Q: The target is the iron-only hydrogenase system regulator from the Terrabacteria group: MYSIMAVKVEERVAKAPDLQEILTEHGCIIKTRVGLHETDAERCSMNGIIILHLHGEKEEFQKLYDEIVALDGITPKFIEF

The starting antibody Fv, numbered sequentially along each chain: VH: QVQLVQSGAEVKKPGASVKVSCKASGYTFNNQLISWVRQAPGQGLEWMGWIMTDDGNTNYAQKLQGRVTMTTDTSTSTAYMELRSLRSDDTAVYYCARAEGTNLVVFSLWGRGTLVTVSS VL: DIQMTQSPSSVSASVGDRVTITCRASQGIKNKLAWYQQKPGKAPKLLIYAADKLQSGVPSRFSGSGSGTDFTLTISSLQPEDFATYYCQQHKTAPVTFGGGTKVEIK

Structure prediction before any mutation:
């Protein structure tokens, strides 16, 4: 099955090394990831949104969510239509 | 003052259910990861689960799966934990807890606890 | 699940003593470890998170160290208000797990 998860990364944690490790560990269910961030002229920040297109089982999607939601300054949300 | 205010102590019989409330005051309730932690008399701390207030997403401890339900009511800034099919070994103090200002599962803010006694 | 093993289960100490409590995780948790103090009839109080970060308002006699699987809470000079039970907690992944606790008692 497929799911979409949006992941918001606050400015103060923009490098997000723990998030990158988690995404790598769950790479088998991540079909596509797209980074969306502001690059406007006053920017010194690298905060943004990562969109994950997932393929797998609901239990696998939930495990990924649970690992991400426990990170400081990083908020996951499932997108349902 | 930032506080988590819990409902009062309860006495229940085996097989009954209990629903404990946890009202947030002094800050915004949205986008919070609220955990429930219990402690049986003379015992250590046991994490029961969490709920994300924004989307209602939950994670329950495997031991309690099927018996526990966590909910929120954003209009009253209140989280609820319901435990069904009570047994004598569910006698414990039940805490709600969260990280202040983040979703980190590090509990800087705790309710005072709700004693639930299950006896025949 | 990540099991947290705490030792000792209790320690008798005098005011002014240096007290050391250890916590071992069953698998690597990086620095994602917190320490709590709990007094009878009260909710736990966060002392330390991320292994060595002191929570705001916590006295500097409390310190934490360690990474990976082995962690230590140190009270450099025990005070009367420090007689309590201490718990470690990993905050790397769900399910959230606590150590069994260490009771610090007056000698």
């Amino acid at each position: 099955m497929y799911s979409i998860m949006a992941v918001k990364v606050e400015e103060r944690v923009a490098k997000a090394p723990d998030l990158q490790e988690i995404l790598t560990e769950h790479g088998c269910i991540i079909k596509t990831r797209v980074g969306l961030h502001e690059t406007d002229a006053e920017r010194c920040s690298m905060n943004g949104i990562i969109i994950l297109h997932l393929h797998g089982e609901k239990e696998e999607f939930q495990k990924l969510y649970d690992e991400i939601v426990a990170l400081d300054g990083i908020t996951p949300k499932f997108i349902e239509f | 003052q930032v506080q988590l205010v819990q409902s009062g102590a309860e006495v229940k019989k085996p097989g009954a259910s209990v629903k404990v409330s946890c009202k947030a005051s002094g800050y915004t309730f949205n986008n919070q990861l609220i955990s429930w932690v219990r402690q049986a008399p003379g015992q250590g701390l046991e994490w029961m689960g969490w709920i994300m207030t924004d989307d209602g997403n939950t994670n329950y401890a495997q031991k309690l799966q099927g018996r526990v339900t966590m909910t929120t009511d954003t209009s009253t800034s209140t989280a609820y934990m319901e435990l069904r099919s009570l047994r004598s070994d569910d006698t414990a103090v039940y805490y709600c807890a969260r990280a202040e200002g983040t979703n980190l599962v590090v509990f800087s803010l705790w309710g005072r606890g709700t004693l639930v006694t299950v006896s025949s | 699940d990540i099991q947290m093993t705490q030792s000792p289960s209790s320690v008798s100490a005098s005011v002014g003593d240096r007290v050391t409590i250890t916590c071992r995780a069953s698998q690597g948790i990086k620095n994602k470890l917190a320490w709590y103090q709990q007094k009878p009839g009260k909710a736990p109080k966060l002392l330390i998170y991320a292994a060595d970060k002191l929570q705001s308002g916590v006295p500097s006699r409390f310190s934490g160290s360690g990474s990976g699987t082995d962690f230590t809470l140190t009270i450099s000079s025990l005070q009367p208000e420090d007689f309590a039970t201490y718990y470690c907690q990993q905050h790397k992944t769900a399910p959230v797990t606590f150590g069994g606790g260490t009771k610090v008692e007056i000698k």

A: All structures and outcomes here are computed predictions, with no laboratory measurement behind them.

Q: What does heavy D54P + D55E do in CDR-H2?

A: Predicted binding is about unchanged, so the starting design remains the current lead. Heavy D54 loses its salt bridge to target K77, while heavy E55 forms one in place of D55's hydrogen bond to target Y65. The longer acid seems to take over its neighbor's job.

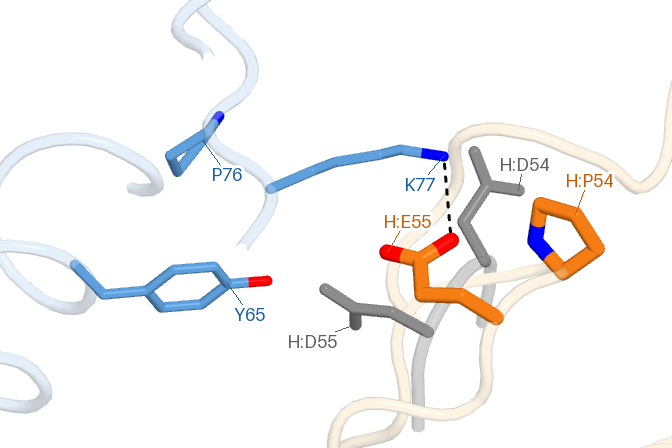
Heavy D54P + D55E beside target Y65, P76 and K77, with old side chains gray, new ones orange and target residues blue. These views use one predicted model apiece and draw its polar contacts as dashes; the text follows the consensus of the predictions, so the two can differ.

Q: And heavy L33P + D55E?

A: This is a much poorer predicted binder, with no reliable placement on the target. Heavy L33, in CDR-H1, rested against V69 on a target helix. Since D55E was tolerated before, suspicion falls on proline, which shortens the hydrophobic side chain and constrains the backbone.

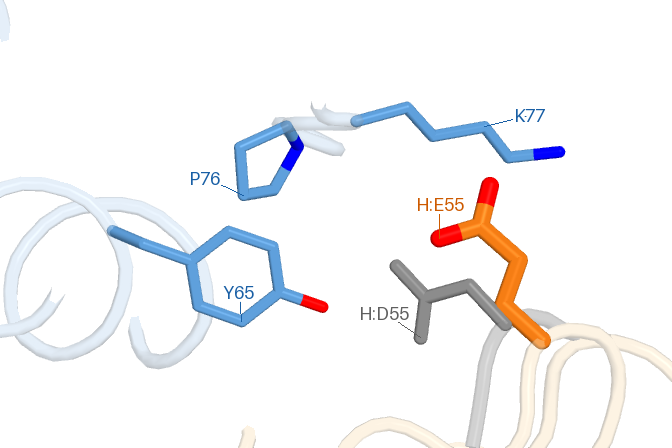
Heavy D55E, overlaid on the earlier pose, near target Y65, P76 and K77.

Q: How does heavy D55N + L104I fare?

A: It is predicted to weaken binding greatly. Heavy D55 hydrogen-bonded to target Y65, and heavy L104, in CDR-H3, lay against target loop residue D72. The new pose is too uncertain to say whether the lost charge or the altered branching matters more.

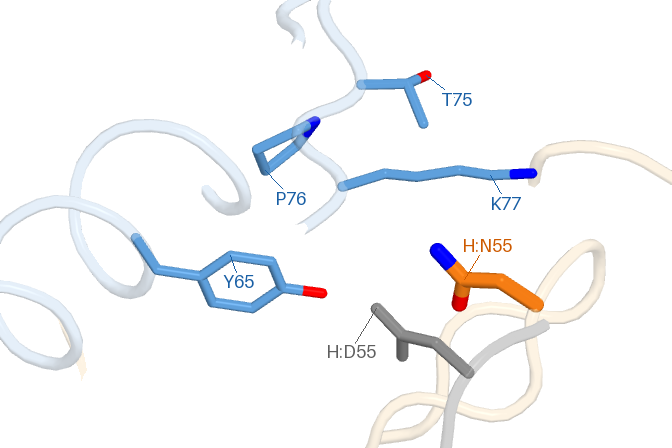
Heavy D55N near target Y65, T75, P76 and K77.

Q: What about heavy D55V + N57I?

A: Expect a far weaker binder, with no dependable pose. These CDR-H2 residues hydrogen-bonded to target Y65 and Q62 respectively. Hydrocarbon side chains cannot do that, which may explain the loss.

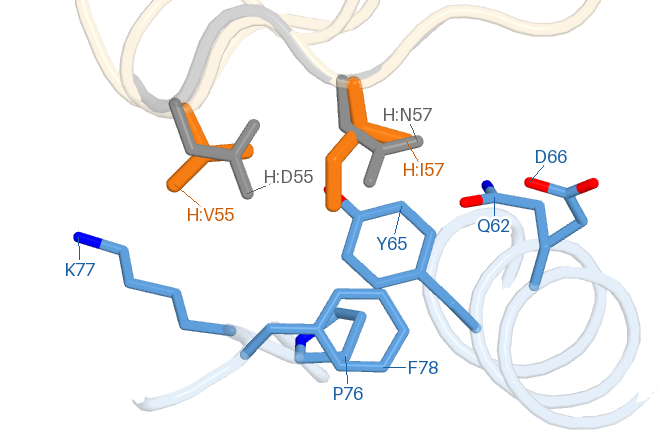
Heavy D55V + N57I, overlaid on the earlier pose, near target Q62, Y65 and K77.

Q: What comes of heavy T58S + V106I?

A: Predicted binding hardly moves, and the current lead stays. Heavy position 58 only grazes target Q62 either way, and heavy 106 has no lasting target contact. Both edits are conservative and peripheral.

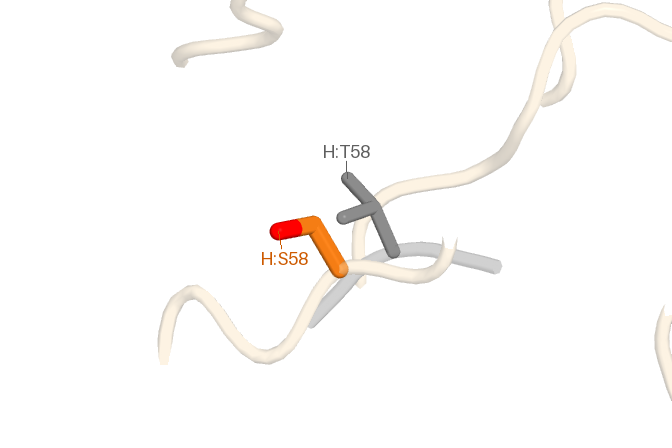
Heavy T58S, with no target residue close enough to show.

Q: How about heavy N31E + L33F in CDR-H1?

A: The design is a poorer predicted binder, and its pose is uncertain. Heavy N31 only brushed target T75, while heavy L33 sat against target V69. A ring may fit that spot badly, though the added charge could also contribute.

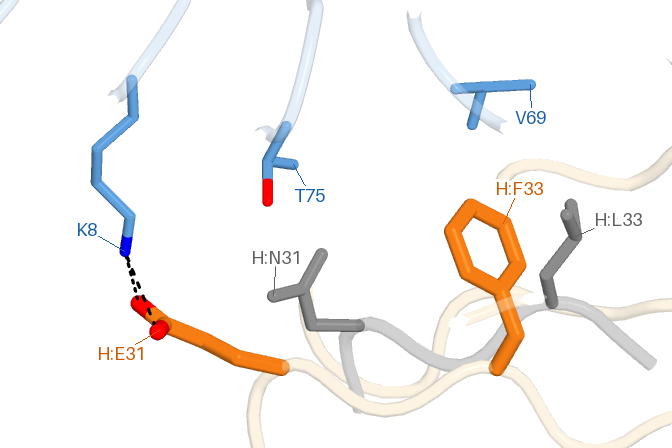
Heavy N31E + L33F near target K8, V69 and T75.

Q: What follows from heavy D54S + N57L?

A: Binding is predicted to weaken sharply, leaving no trustworthy pose. Serine cannot keep heavy D54's salt bridge to target K77, nor leucine heavy N57's hydrogen bond to target Q62. Unlike the D54P design, this one adds no glutamate to compensate.

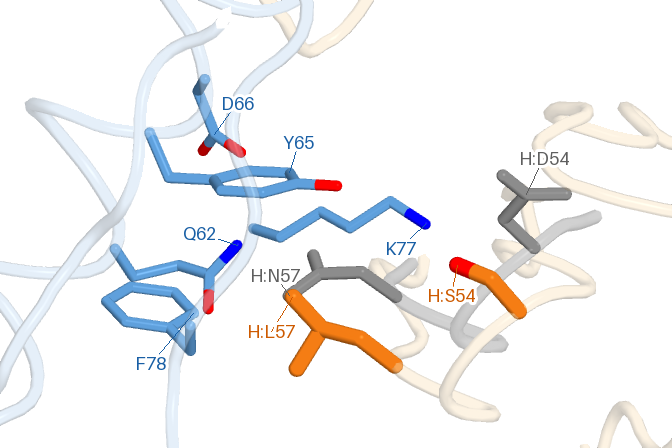
Heavy D54S + N57L near target Q62, Y65 and K77.

Q: And heavy N57Y + N59Y?

A: This is expected to be a much weaker binder. The asparagines hydrogen-bonded to Q62 and D66 on the target helix. Two tyrosines may crowd that surface, but there is no credible pose to confirm it.

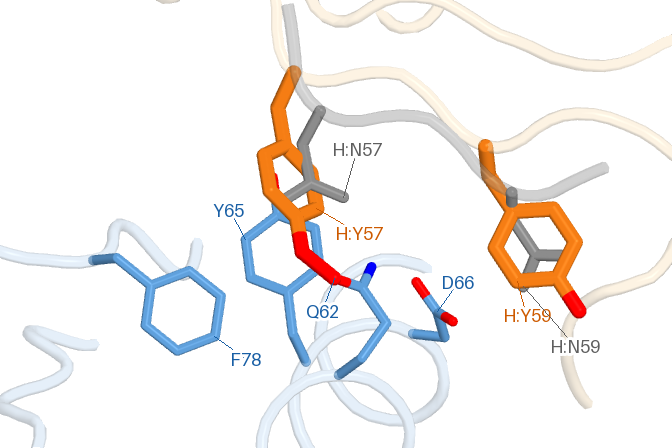
Heavy N57Y + N59Y near target Q62, Y65 and D66.

Q: What does heavy M52L + T102Y do?

A: It is a better predicted binder and becomes the current lead. Heavy M52, in CDR-H2, only skimmed target V69, whereas leucine settles against it. In CDR-H3, heavy Y102 turns a glancing contact with target D72 into a hydrogen bond between backbones. The pose also shifts, adding a salt bridge from heavy D55 to target K77, so neither edit can take sole credit.

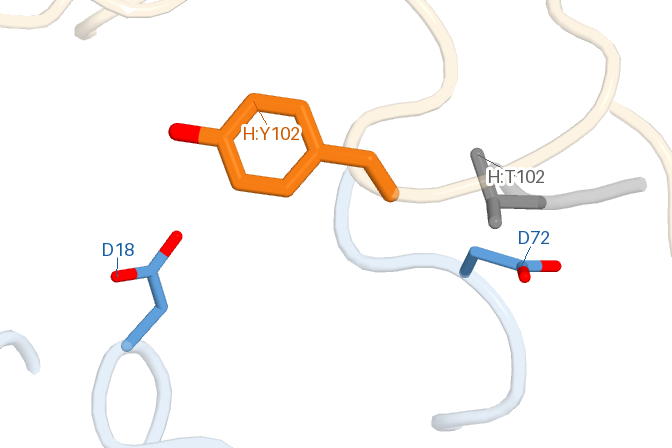
Heavy T102Y near target D18 and D72, with the old binder overlaid on the new pose.

Q: What about light K32N + K92N?

A: The pair is predicted to weaken binding severely, and no convincing pose emerges. Light K32, in CDR-L1, formed salt bridges with target D18 and E21, and light K92, in CDR-L3, with target E25 and E67. Neutral asparagines presumably cannot hold this acidic patch.

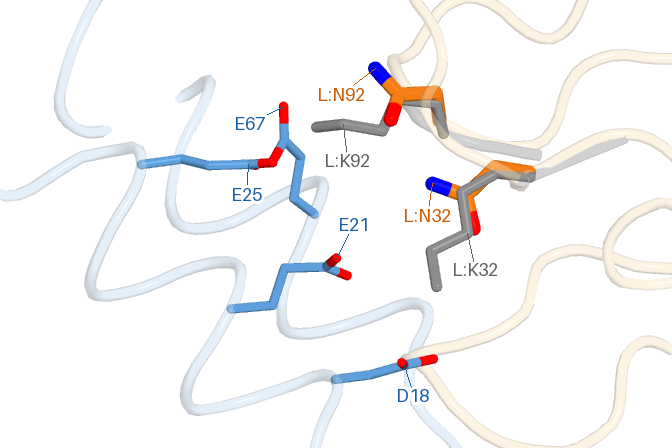
Light K32N + K92N, overlaid on the earlier pose, near target D18, E21, E25 and E67.

Q: How does heavy N59R + L104R fare?

A: It is predicted to strengthen binding and takes over as the current lead. Heavy R59 replaces a hydrogen bond to target D66 with a salt bridge and close packing. Heavy R104 keeps leucine's backbone bond to target A70 and adds hydrogen bonds to the backbone of target V69 and I74. Arginine's long, donor-rich side chain plausibly suits the carbonyls exposed where the helix ends.

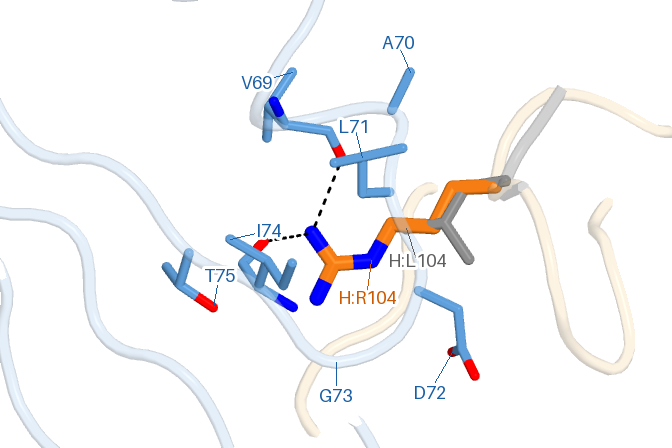
Heavy L104R beside the target stretch from V69 to T75.

Q: And heavy L33F + light K32H?

A: That gives a far poorer predicted binder. Heavy F33 still meets target V69, but light H32 loses lysine's salt bridge to target D18, and heavy Y102 loses its backbone bond to target D72. Histidine's shorter, mostly neutral side chain is one suspect, and the phenylalanine is another.

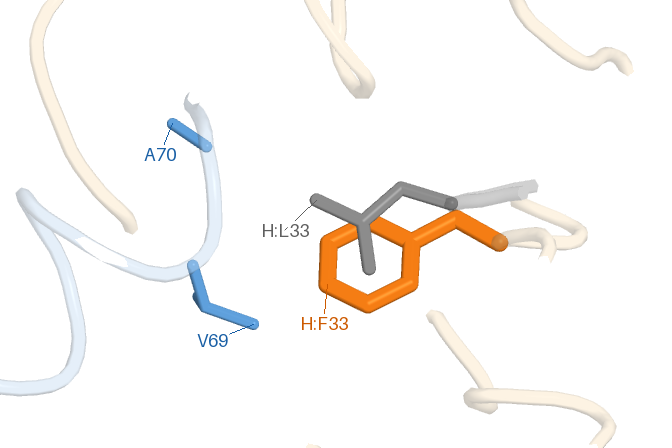
Heavy L33F near target V69 and A70.

Q: What happens with heavy R59N + light A94G?

A: The design is expected to be a weaker binder. Heavy 59 falls back from a salt bridge to a hydrogen bond with target D66. Light A94, in CDR-L3, nestled against the same aspartate, which glycine scarcely reaches. Both edits loosen contact with D66, so they may share the cost.

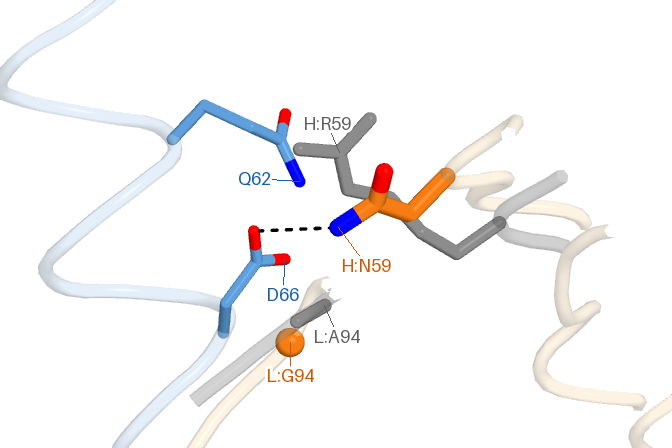
Heavy R59N + light A94G near target Q62 and D66.

Q: What of heavy N31D + R104Y?

A: Predicted binding weakens greatly. Heavy N31 hydrogen-bonds to target E10 and T75 in the current lead, but aspartate makes no stable contact, perhaps repelled by E10. Heavy Y104 lies against target V69 and T75 and hydrogen-bonds to the latter, apparently a poor trade for arginine's bonds to the target backbone.

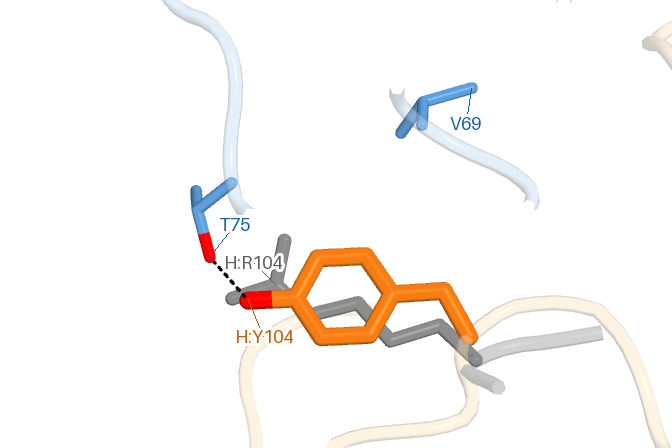
Heavy R104Y near target V69 and T75, with the old binder overlaid on the new pose.

Q: How about heavy L52F + light P95L?

A: This is expected to be a stronger binder, and it becomes the current lead. Heavy L52 had only slight contact after the arginines arrived, while phenylalanine presses against target V69 and T75, probably filling spare room between helix and strand. Light L95, in CDR-L3, just grazes target D66, though removing proline could matter indirectly. Heavy R104 also gains a bond to the backbone of target L71, while heavy Y102 loses its bond to target D72.

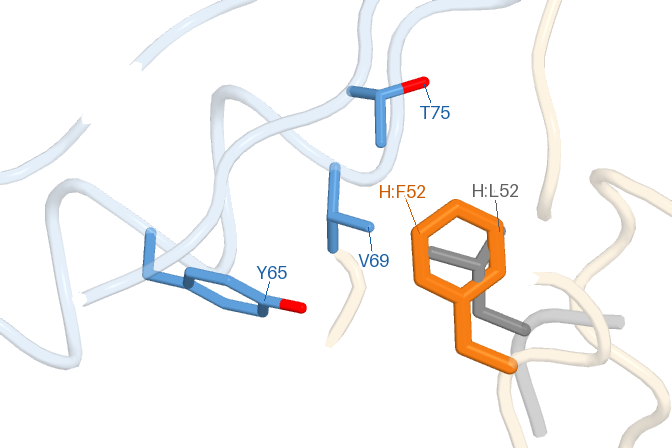
Heavy L52F near target Y65, V69 and T75.

Q: What does heavy N31S + light K32V do?

A: It is a poorer predicted binder. Heavy S31 drops the hydrogen bond to target T75, and light V32 drops the salt bridge to target D18. Every replacement of light K32 has accompanied a loss, suggesting its charge matters, though none was made alone.

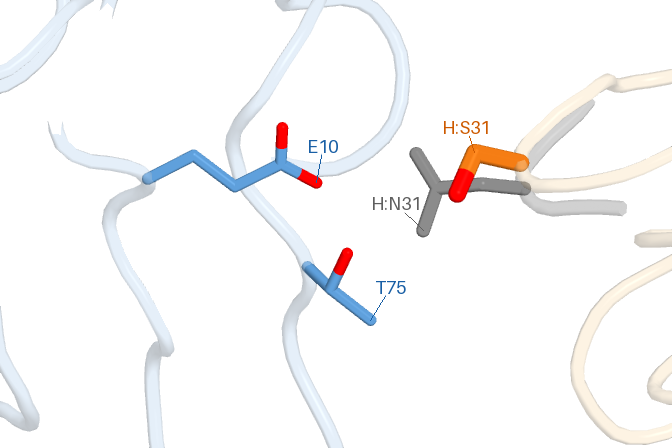
Heavy N31S near target E10 and T75.

Q: And heavy G101K + light K30N?

A: Predicted binding is much the same, so the current lead holds. Heavy G101, in CDR-H3, was marginally in touch with target D72, and lysine finds no steady partner. Light N30, in CDR-L1, gives up lysine's salt bridges to target E21 and E25. The contacts do not explain why that costs so little.

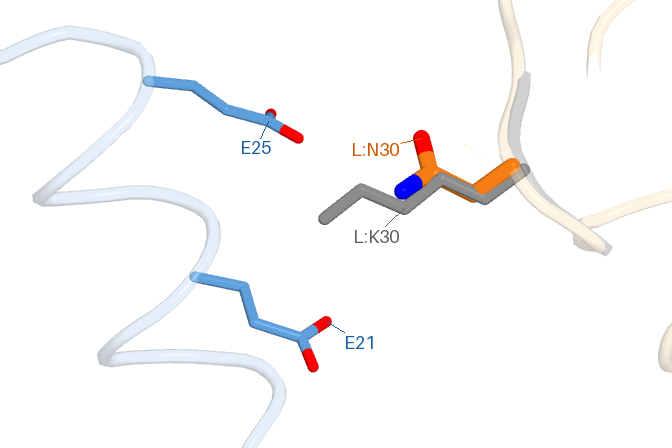
Light K30N near target E21 and E25.

Q: Which design is best overall?

A: The one carrying heavy M52F + N59R + T102Y + L104R and light P95L. It has a confidently modelled interface and is a far better predicted binder than the start.

Its sequence is: VH: QVQLVQSGAEVKKPGASVKVSCKASGYTFNNQLISWVRQAPGQGLEWMGWIFTDDGNTRYAQKLQGRVTMTTDTSTSTAYMELRSLRSDDTAVYYCARAEGYNRVVFSLWGRGTLVTVSS VL: DIQMTQSPSSVSASVGDRVTITCRASQGIKNKLAWYQQKPGKAPKLLIYAADKLQSGVPSRFSGSGSGTDFTLTISSLQPEDFATYYCQQHKTALVTFGGGTKVEIK

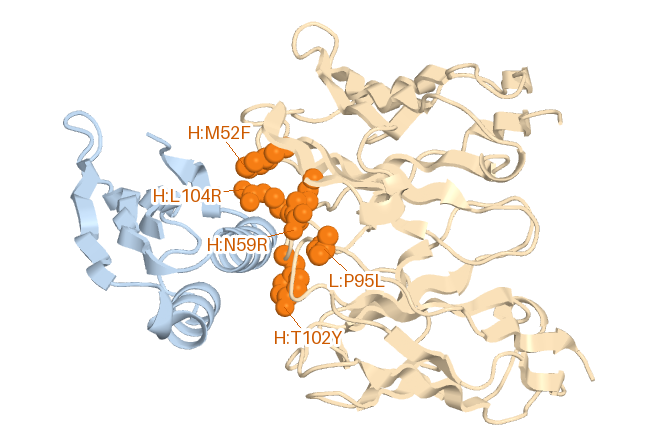
The final complex, with the target pale blue, the binder pale orange and side chains that differ from the start as orange spheres.

Q: What does this target want from a binder?

A: The predictions favor hydrophobic packing around target V69, surrounded by polar and charged partners. That means leucine at heavy 33 and aromatic rings at heavy 50 and 52. Arginine suits both heavy 59, facing target D66, and heavy 104, reaching the target backbone from V69 to I74.

They also favor an acid at heavy 54 or 55 for target K77, and asparagines at heavy 31 and 57 for target T75 and Y65. Lysines at light 32 and 92 meet the target's acidic patch, where light K30 seems more dispensable.

The edits to avoid are proline or phenylalanine at heavy 33, hydrophobic or bulky residues at heavy 57, tyrosine at heavy 104, and loss of charge at light 32. Because edits came in pairs, each of these preferences is an inference.